# A minibinder against a DnaJ-like protein C11 domain

The starting design is a 79-residue minibinder that lays two helices against its target, a DnaJ-like protein C11 C-terminal domain-containing protein from Rhabditida, possibly represented here by just one domain.

Target sequence: MNNLLDSKLSLPFVLLIEIKKEQAQKAVELMRANAEKVANEEKRKNGLVIIEAFYGQMQNDRPASELYPLLGDKVVDVTIPLQAYVHDSQLRIYSGKDQMPGFFDPCPGEPKMLKVLYRFSGHLHSVAVLEDQPLMLPMKAHRVLQENENK

Starting binder: NSNDEEDKLIRELIRLVVANARAHYKKVKAEPDDPDKRELLSIKVKELKIVMDFFPDHLSDDVAEEIQNLIDESEAALA

Binder helix 1 rests on a hydrophobic stretch of the target around Pro12, Leu15, Leu16 and Ile19. Helix 2 runs from target Lys8, past Ser10 and Phe13, toward Lys20, Asp105 and Pro108. All structures and outcomes here are computed predictions, not measurements of affinity.

A script chooses the edits, all in the binder. Each mutant is built from and compared with the best design so far, called the template.

## The hydrophobic stretch and its borders

The first mutant combines Leu13→Gly and Phe55→Leu. Binder Leu13 lies against target Pro12, Leu15 and Leu16, while Phe55, in the loop after helix 2, touches target Leu16 and Lys20. Predicted binding is far weaker, and no reliable pose emerges. Both edits remove hydrophobic surface around target Leu16, and glycine also tends to destabilize helices, so either could be responsible.

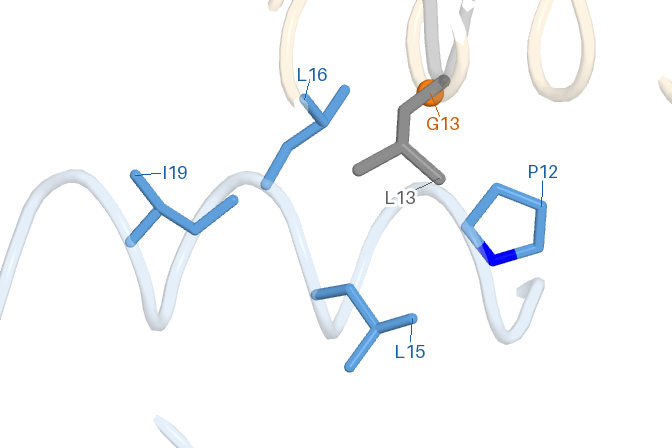
Leu13→Gly near target Pro12, Leu15, Leu16 and Ile19, with the old side chain gray, the new one orange and target residues blue. Throughout, dashed lines are the polar contacts of just the one model drawn; only those that persist from model to model count as bonds in the text.

Next come Ile43→His and Phe54→His. Ile43 touches target Lys8 and Glu66. Phe54 sits among target Ile17, Lys20, Asp105 and Pro108, with its backbone hydrogen-bonded to Lys20. The mutant scores level with the template and is set aside. His43 only grazes the target, while His54 keeps the backbone bond and adds a hydrogen bond to Asp105, perhaps offsetting lost packing.

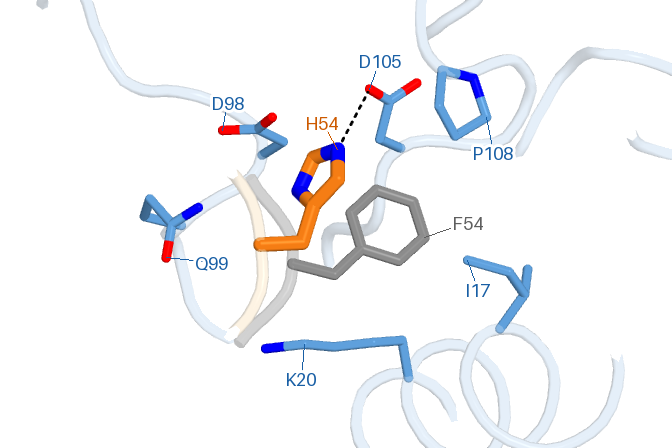
Phe54→His among target Ile17, Lys20, Asp105 and Pro108.

Glu39→Trp replaces a salt bridge partner of target Lys8, and Val51→Thr alters a residue that leans on target Phe13. Predicted binding is essentially unchanged, so the template stays. Trp39 lies against Lys8, and Thr51 brushes target Phe13 and Leu16. Lysine has a hydrocarbon stem as well as a charged tip, so packing may substitute for the salt bridge.

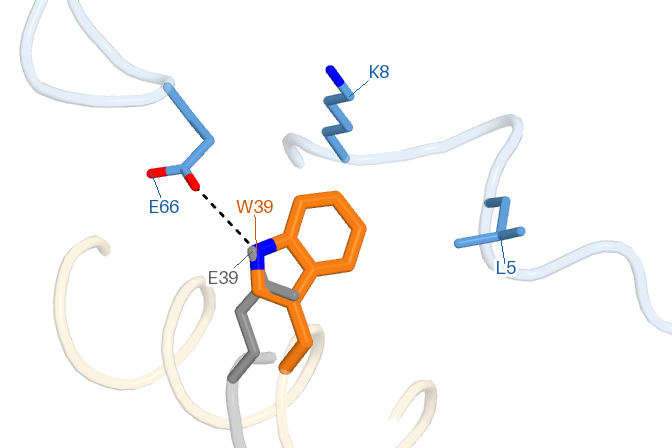
Glu39→Trp beside target Leu5, Lys8 and Glu66.

Leu13→Ile and Ile50→Leu each exchange a side chain for its isomer. Binder Leu13 covers target Pro12, Leu15 and Leu16, and Ile50 meets target Phe13, Leu67 and Pro108. The result is a predicted loss. Both new residues keep the same partners, although binder Ile10 loses touch with target Leu16. Moving a branch point may disturb the fit, but the contacts do little to explain the drop.

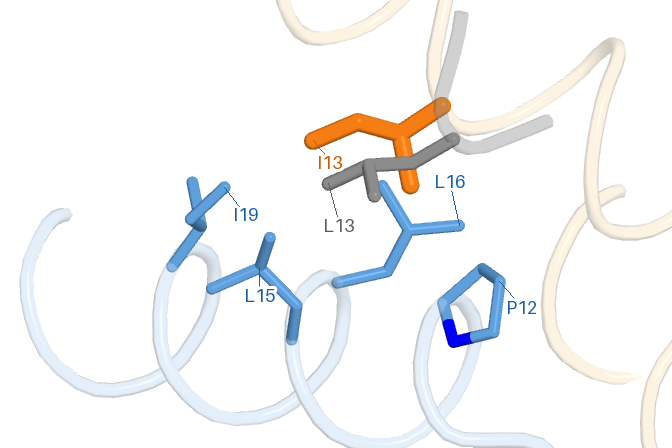
Leu13→Ile against target Pro12, Leu15, Leu16 and Ile19.

## Around target Ser10 and Phe13

The fifth mutant carries Ile10→Val and Glu47→His. Ile10 contacts target Leu16 and Ile19. Glu47 lies against target Leu9 and Phe13 and hydrogen-bonds to both the side chain and backbone of Ser10. This mutant scores far below the template, and its placement is uncertain. A rigid ring may fit poorly where glutamate reaches Ser10, though shortening Ile10 could also contribute.

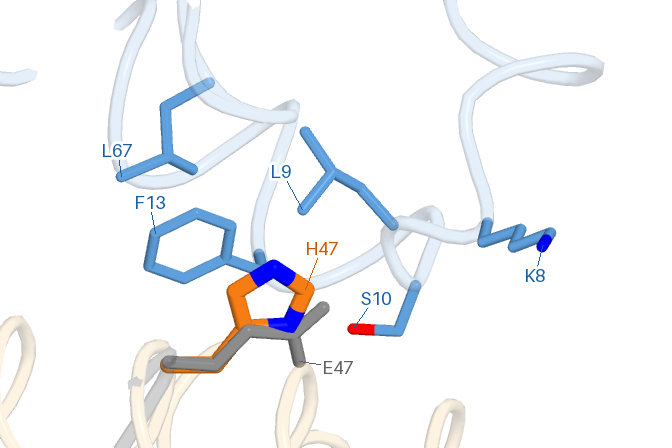
Glu47→His, overlaid on the template's pose, near target Leu9, Ser10 and Phe13.

Lys46→Tyr changes the residue that forms a salt bridge with target Glu66, and Phe54→Tyr adds a hydroxyl to the ring between target Ile17, Lys20, Asp105 and Pro108. There is no clear predicted gain or loss, and neither edit is kept. Tyr46 settles against target Leu9, Phe13 and Tyr68. Tyr54 retains most of its packing, reaches target Phe104 and hydrogen-bonds to the Asp105 backbone. These additions may merely balance the lost contacts with target Glu66 and Leu67.

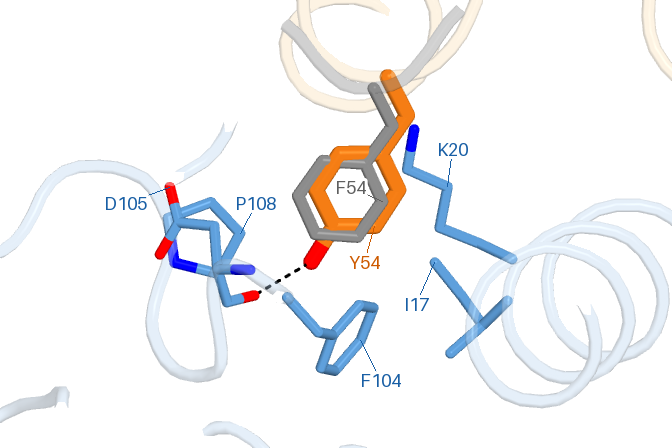
Phe54→Tyr with target Ile17, Lys20, Phe104, Asp105 and Pro108.

Leu13→Tyr enlarges the side chain facing target Pro12, Leu15 and Leu16, while Ile43→His revisits the contact with target Lys8 and Glu66. The pair is expected to reduce affinity sharply, and the binder finds no dependable pose. Since His43 was tolerated in the second mutant, suspicion falls on Tyr13. Glycine, isoleucine and tyrosine have each accompanied a loss here, suggesting that leucine's particular shape matters.

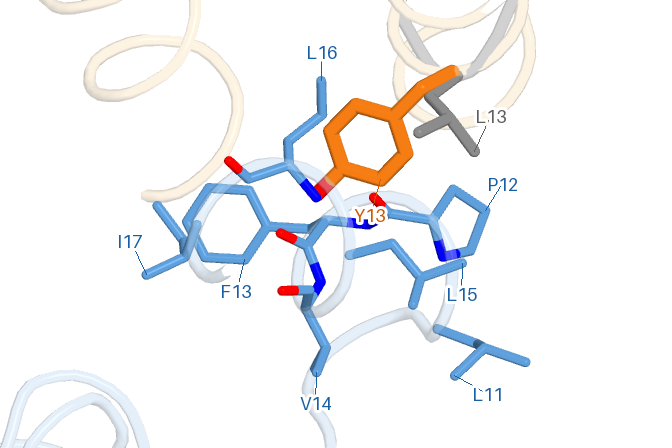
Leu13→Tyr, overlaid on the template's pose, beside target Pro12, Phe13, Leu15 and Leu16.

Val17→Ala trims a residue touching target Pro12 and Phe13, and Glu47→Trp replaces the hydrogen-bonding partner of target Ser10, which also meets Leu9 and Phe13. A large predicted loss follows, again without a trustworthy pose. Alanine could leave a gap on one side of Phe13 while tryptophan crowds another, and their effects cannot be separated.

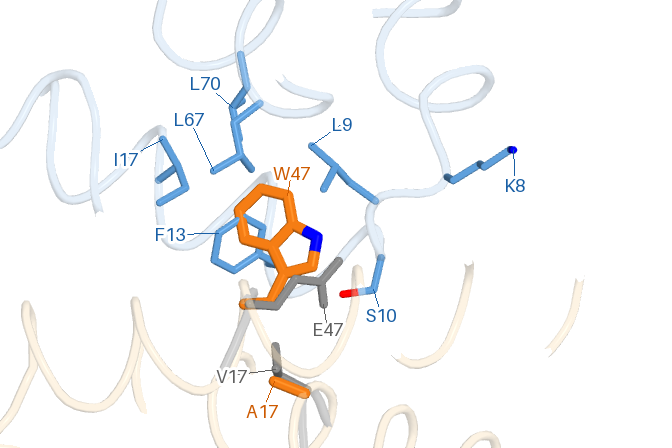
Glu47→Trp and Val17→Ala, overlaid on the template's pose, around target Leu9, Ser10, Phe13 and Ile17.

## Along helix 2 and across to target Pro12

The ninth mutant pairs Lys46→Met with Phe54→Trp, changing the salt bridge partner of target Glu66 and the ring among target Ile17, Lys20, Asp105 and Pro108. Predicted binding is stronger, and this becomes the template. Met46 rests on Pro108. Trp54 loses the backbone bond to Lys20 but keeps all four packing partners, adds target Phe13 and hydrogen-bonds to target Asp98. Elsewhere, binder Ile43 gains target Leu5 and binder Asp53 bonds to target Gln99, while a few other contacts disappear. The indole plausibly spans hydrophobic and acidic surfaces better than the smaller rings, but Met46 may share the credit.

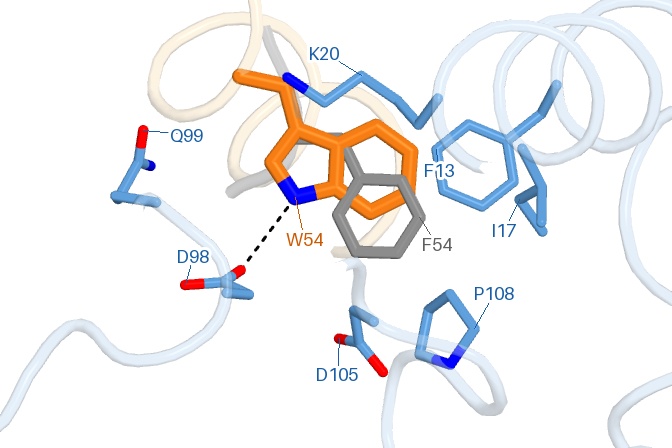
Phe54→Trp among target Phe13, Ile17, Lys20, Asp98, Asp105 and Pro108.

Lys29→Arg and Lys44→Arg both preserve positive charge. Lys29, in helix 1, has no persistent target contact, whereas Lys44 hydrogen-bonds to the backbone of target Lys8. The mutant scores about the same as the template, which is retained. Arg29 also stays clear of the target and Arg44 makes the same bond, so the two donors seem interchangeable.

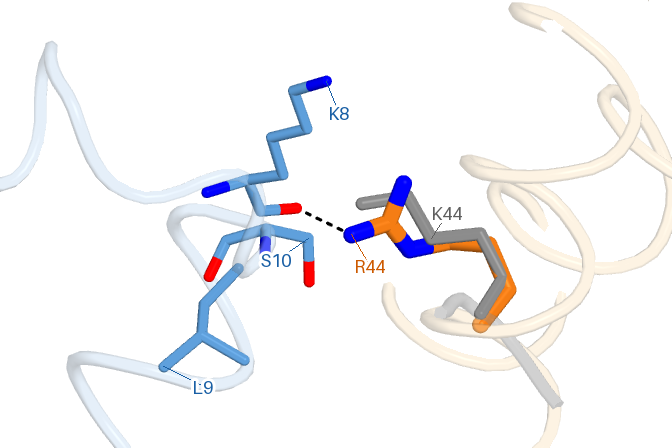
Lys44→Arg beside target Lys8, Leu9 and Ser10.

Leu16→Gln and Leu40→Tyr alter binder leucines that touch target Pro12 and Lys8, respectively. Together they are expected to reduce affinity. Each replacement keeps its partner, but contacts shift elsewhere: binder Ile43, Asp53 and Trp54 lose target Leu5, Gln99 and Phe13, respectively, while Trp54 regains its backbone bond to target Lys20. The edits may nudge the whole binder, and glutamine's polar amide may suit the nonpolar proline ring less well than leucine.

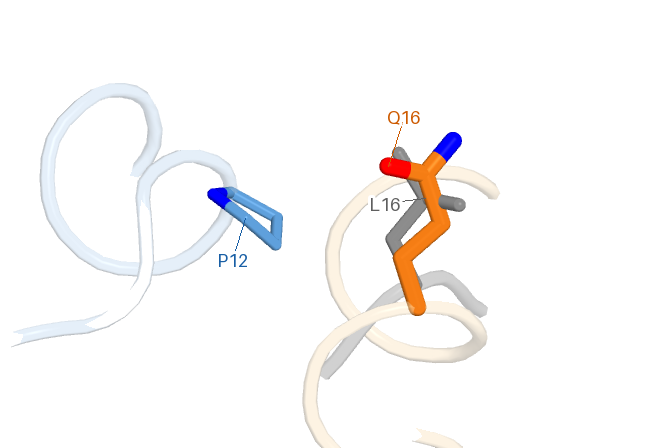
Leu16→Gln next to target Pro12.

Lys44→Glu reverses the charge of the residue bonded to the target Lys8 backbone. Glu47→Met comes with it, at the position that bonds to target Ser10 and touches Phe13. Predicted binding holds steady, and the template is unchanged. Glu44 makes no lasting contact, while Met47 lies against target Leu9 and Phe13. The hydrogen bonds from both positions are thus dispensable in this combination, perhaps because flexible methionine compensates through packing.

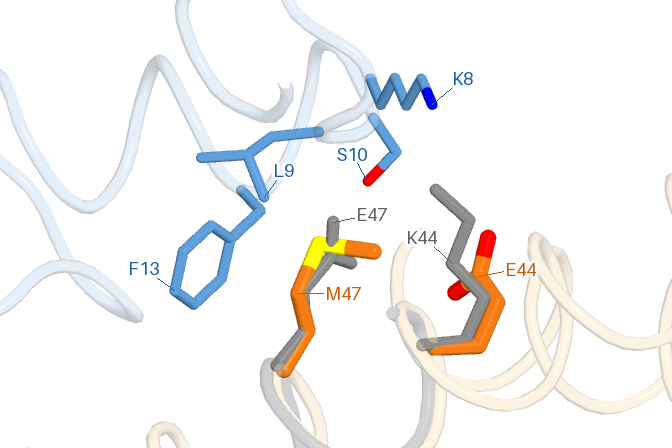
Glu47→Met and Lys44→Glu near target Lys8, Leu9, Ser10 and Phe13.

## The rim of the interface and the Ser10 loop

Ile50→Thr and Asp53→Arg are made together. Ile50 touches target Phe13 and Pro108, and Asp53 hydrogen-bonds to target Gln99 while sitting near the like charge of target Asp98. The mutant scores above the template and replaces it. Arg53 forms a salt bridge with Asp98, lies against Gln99 and makes a backbone hydrogen bond with it. Thr50 keeps only Phe13. Turning repulsion into attraction is the likeliest explanation, although neither edit is tested alone.

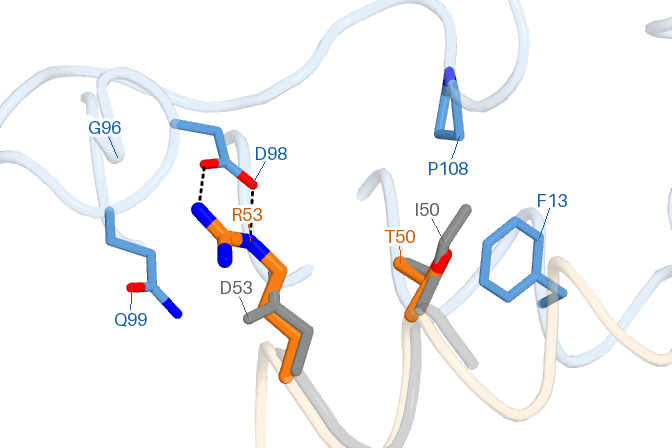
Asp53→Arg and Ile50→Thr with target Phe13, Asp98, Gln99 and Pro108.

Glu6→Ser and Glu39→Gln neutralize two acids, one hydrogen-bonded to target Gln23 and the other paired with target Lys8. The predicted effect is negligible, and both glutamates stay. Ser6 has no regular partner, and Gln39 only skims Lys8. Such peripheral polar contacts probably contribute little because water competes for them.

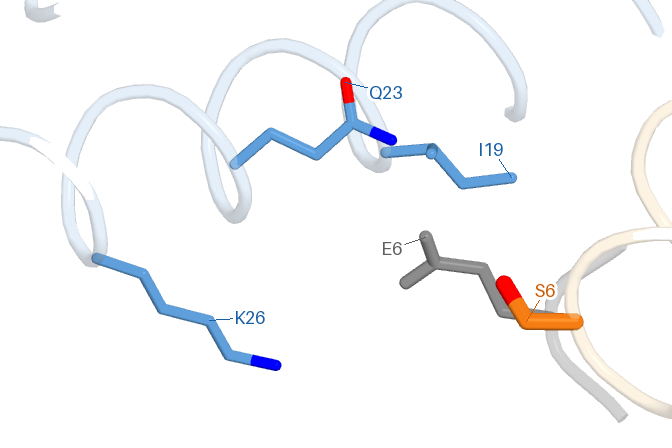
Glu6→Ser near target Ile19, Gln23 and Lys26.

Leu16→Tyr changes the binder's contact with target Pro12, and Glu47→Lys reverses the charge that meets target Ser10 and Phe13. Predicted binding is much weaker. Tyr16 still touches Pro12 and Lys47 still touches Phe13, but the Ser10 bonds vanish, and binder Leu9, Leu40 and Ile43 lose packing contacts. Because Met47 managed without those bonds, their absence alone is an unlikely explanation. Positive charge near target Lys8, the bulk of Tyr16, or both may be responsible.

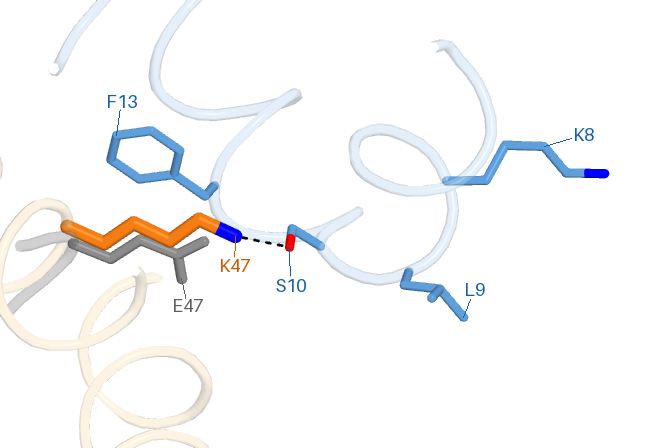
Glu47→Lys beside target Lys8, Leu9, Ser10 and Phe13.

Ile43→Tyr enlarges the residue on target Leu5 and Lys8, while Glu47→Leu puts a branched hydrocarbon at the contact with target Ser10 and Phe13. The outcome is a predicted loss. Tyr43 gives up Leu5, lies against target Lys8 and Leu9, and hydrogen-bonds to the target Pro108 backbone. Leu47 touches the same residues that Met47 did, so the contacts leave the difference unexplained. Leucine may adapt less readily than methionine, or Tyr43 may be the cause.

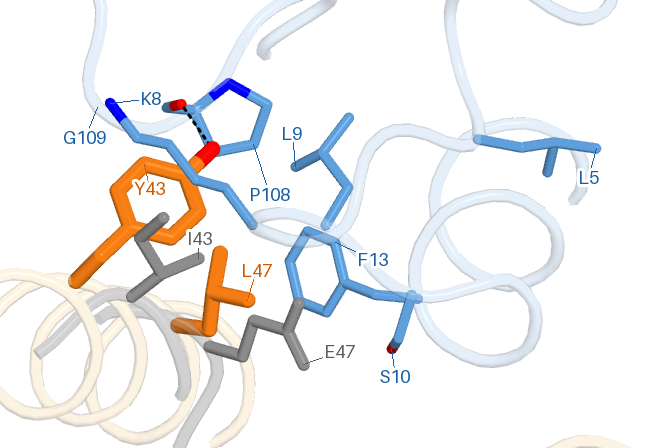
Glu47→Leu and Ile43→Tyr with target Leu5, Lys8, Leu9, Ser10, Phe13 and Pro108.

## What this target wants from a binder

The best design is the thirteenth mutant, carrying Lys46→Met, Ile50→Thr, Asp53→Arg and Phe54→Trp. It scores far above the starting design, with a confidently predicted interface.

Final binder: NSNDEEDKLIRELIRLVVANARAHYKKVKAEPDDPDKRELLSIKVMELKTVMRWFPDHLSDDVAEEIQNLIDESEAALA

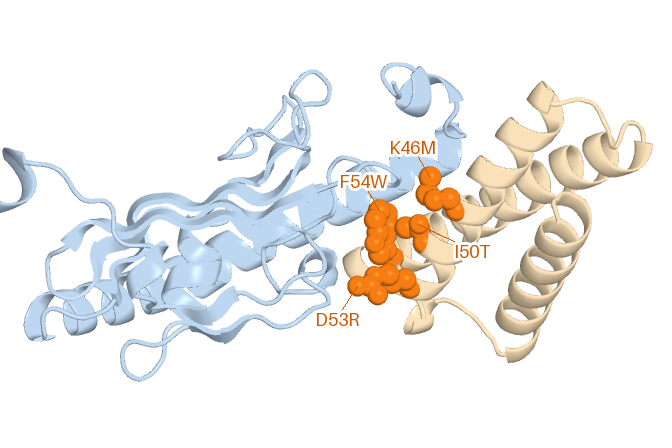
The final complex, with the target pale blue, the binder pale orange and side chains that differ from the start as orange spheres.

The predictions favor keeping the binder's hydrophobic core of contacts: Ile10, Leu13, Leu16, Val17 and Phe55, over target Pro12, Phe13, Leu15, Leu16, Ile19 and Lys20. Every mutant that edits one of these scores lower, although paired edits leave individual contributions uncertain.

On helix 2, they favor a large aromatic hydrogen-bond donor at position 54 together with methionine at 46, and a positive side chain at 53, facing target Asp98, together with threonine at 50. Position 47 appears to need a flexible, unbranched side chain without positive charge, such as glutamate or methionine. The polar contacts from binder positions 6, 39 and 44 are more forgiving.

The predictions argue against reshaping binder Leu13 or Leu16, placing a ring, leucine or lysine at position 47, and leaving an acid opposite target Asp98.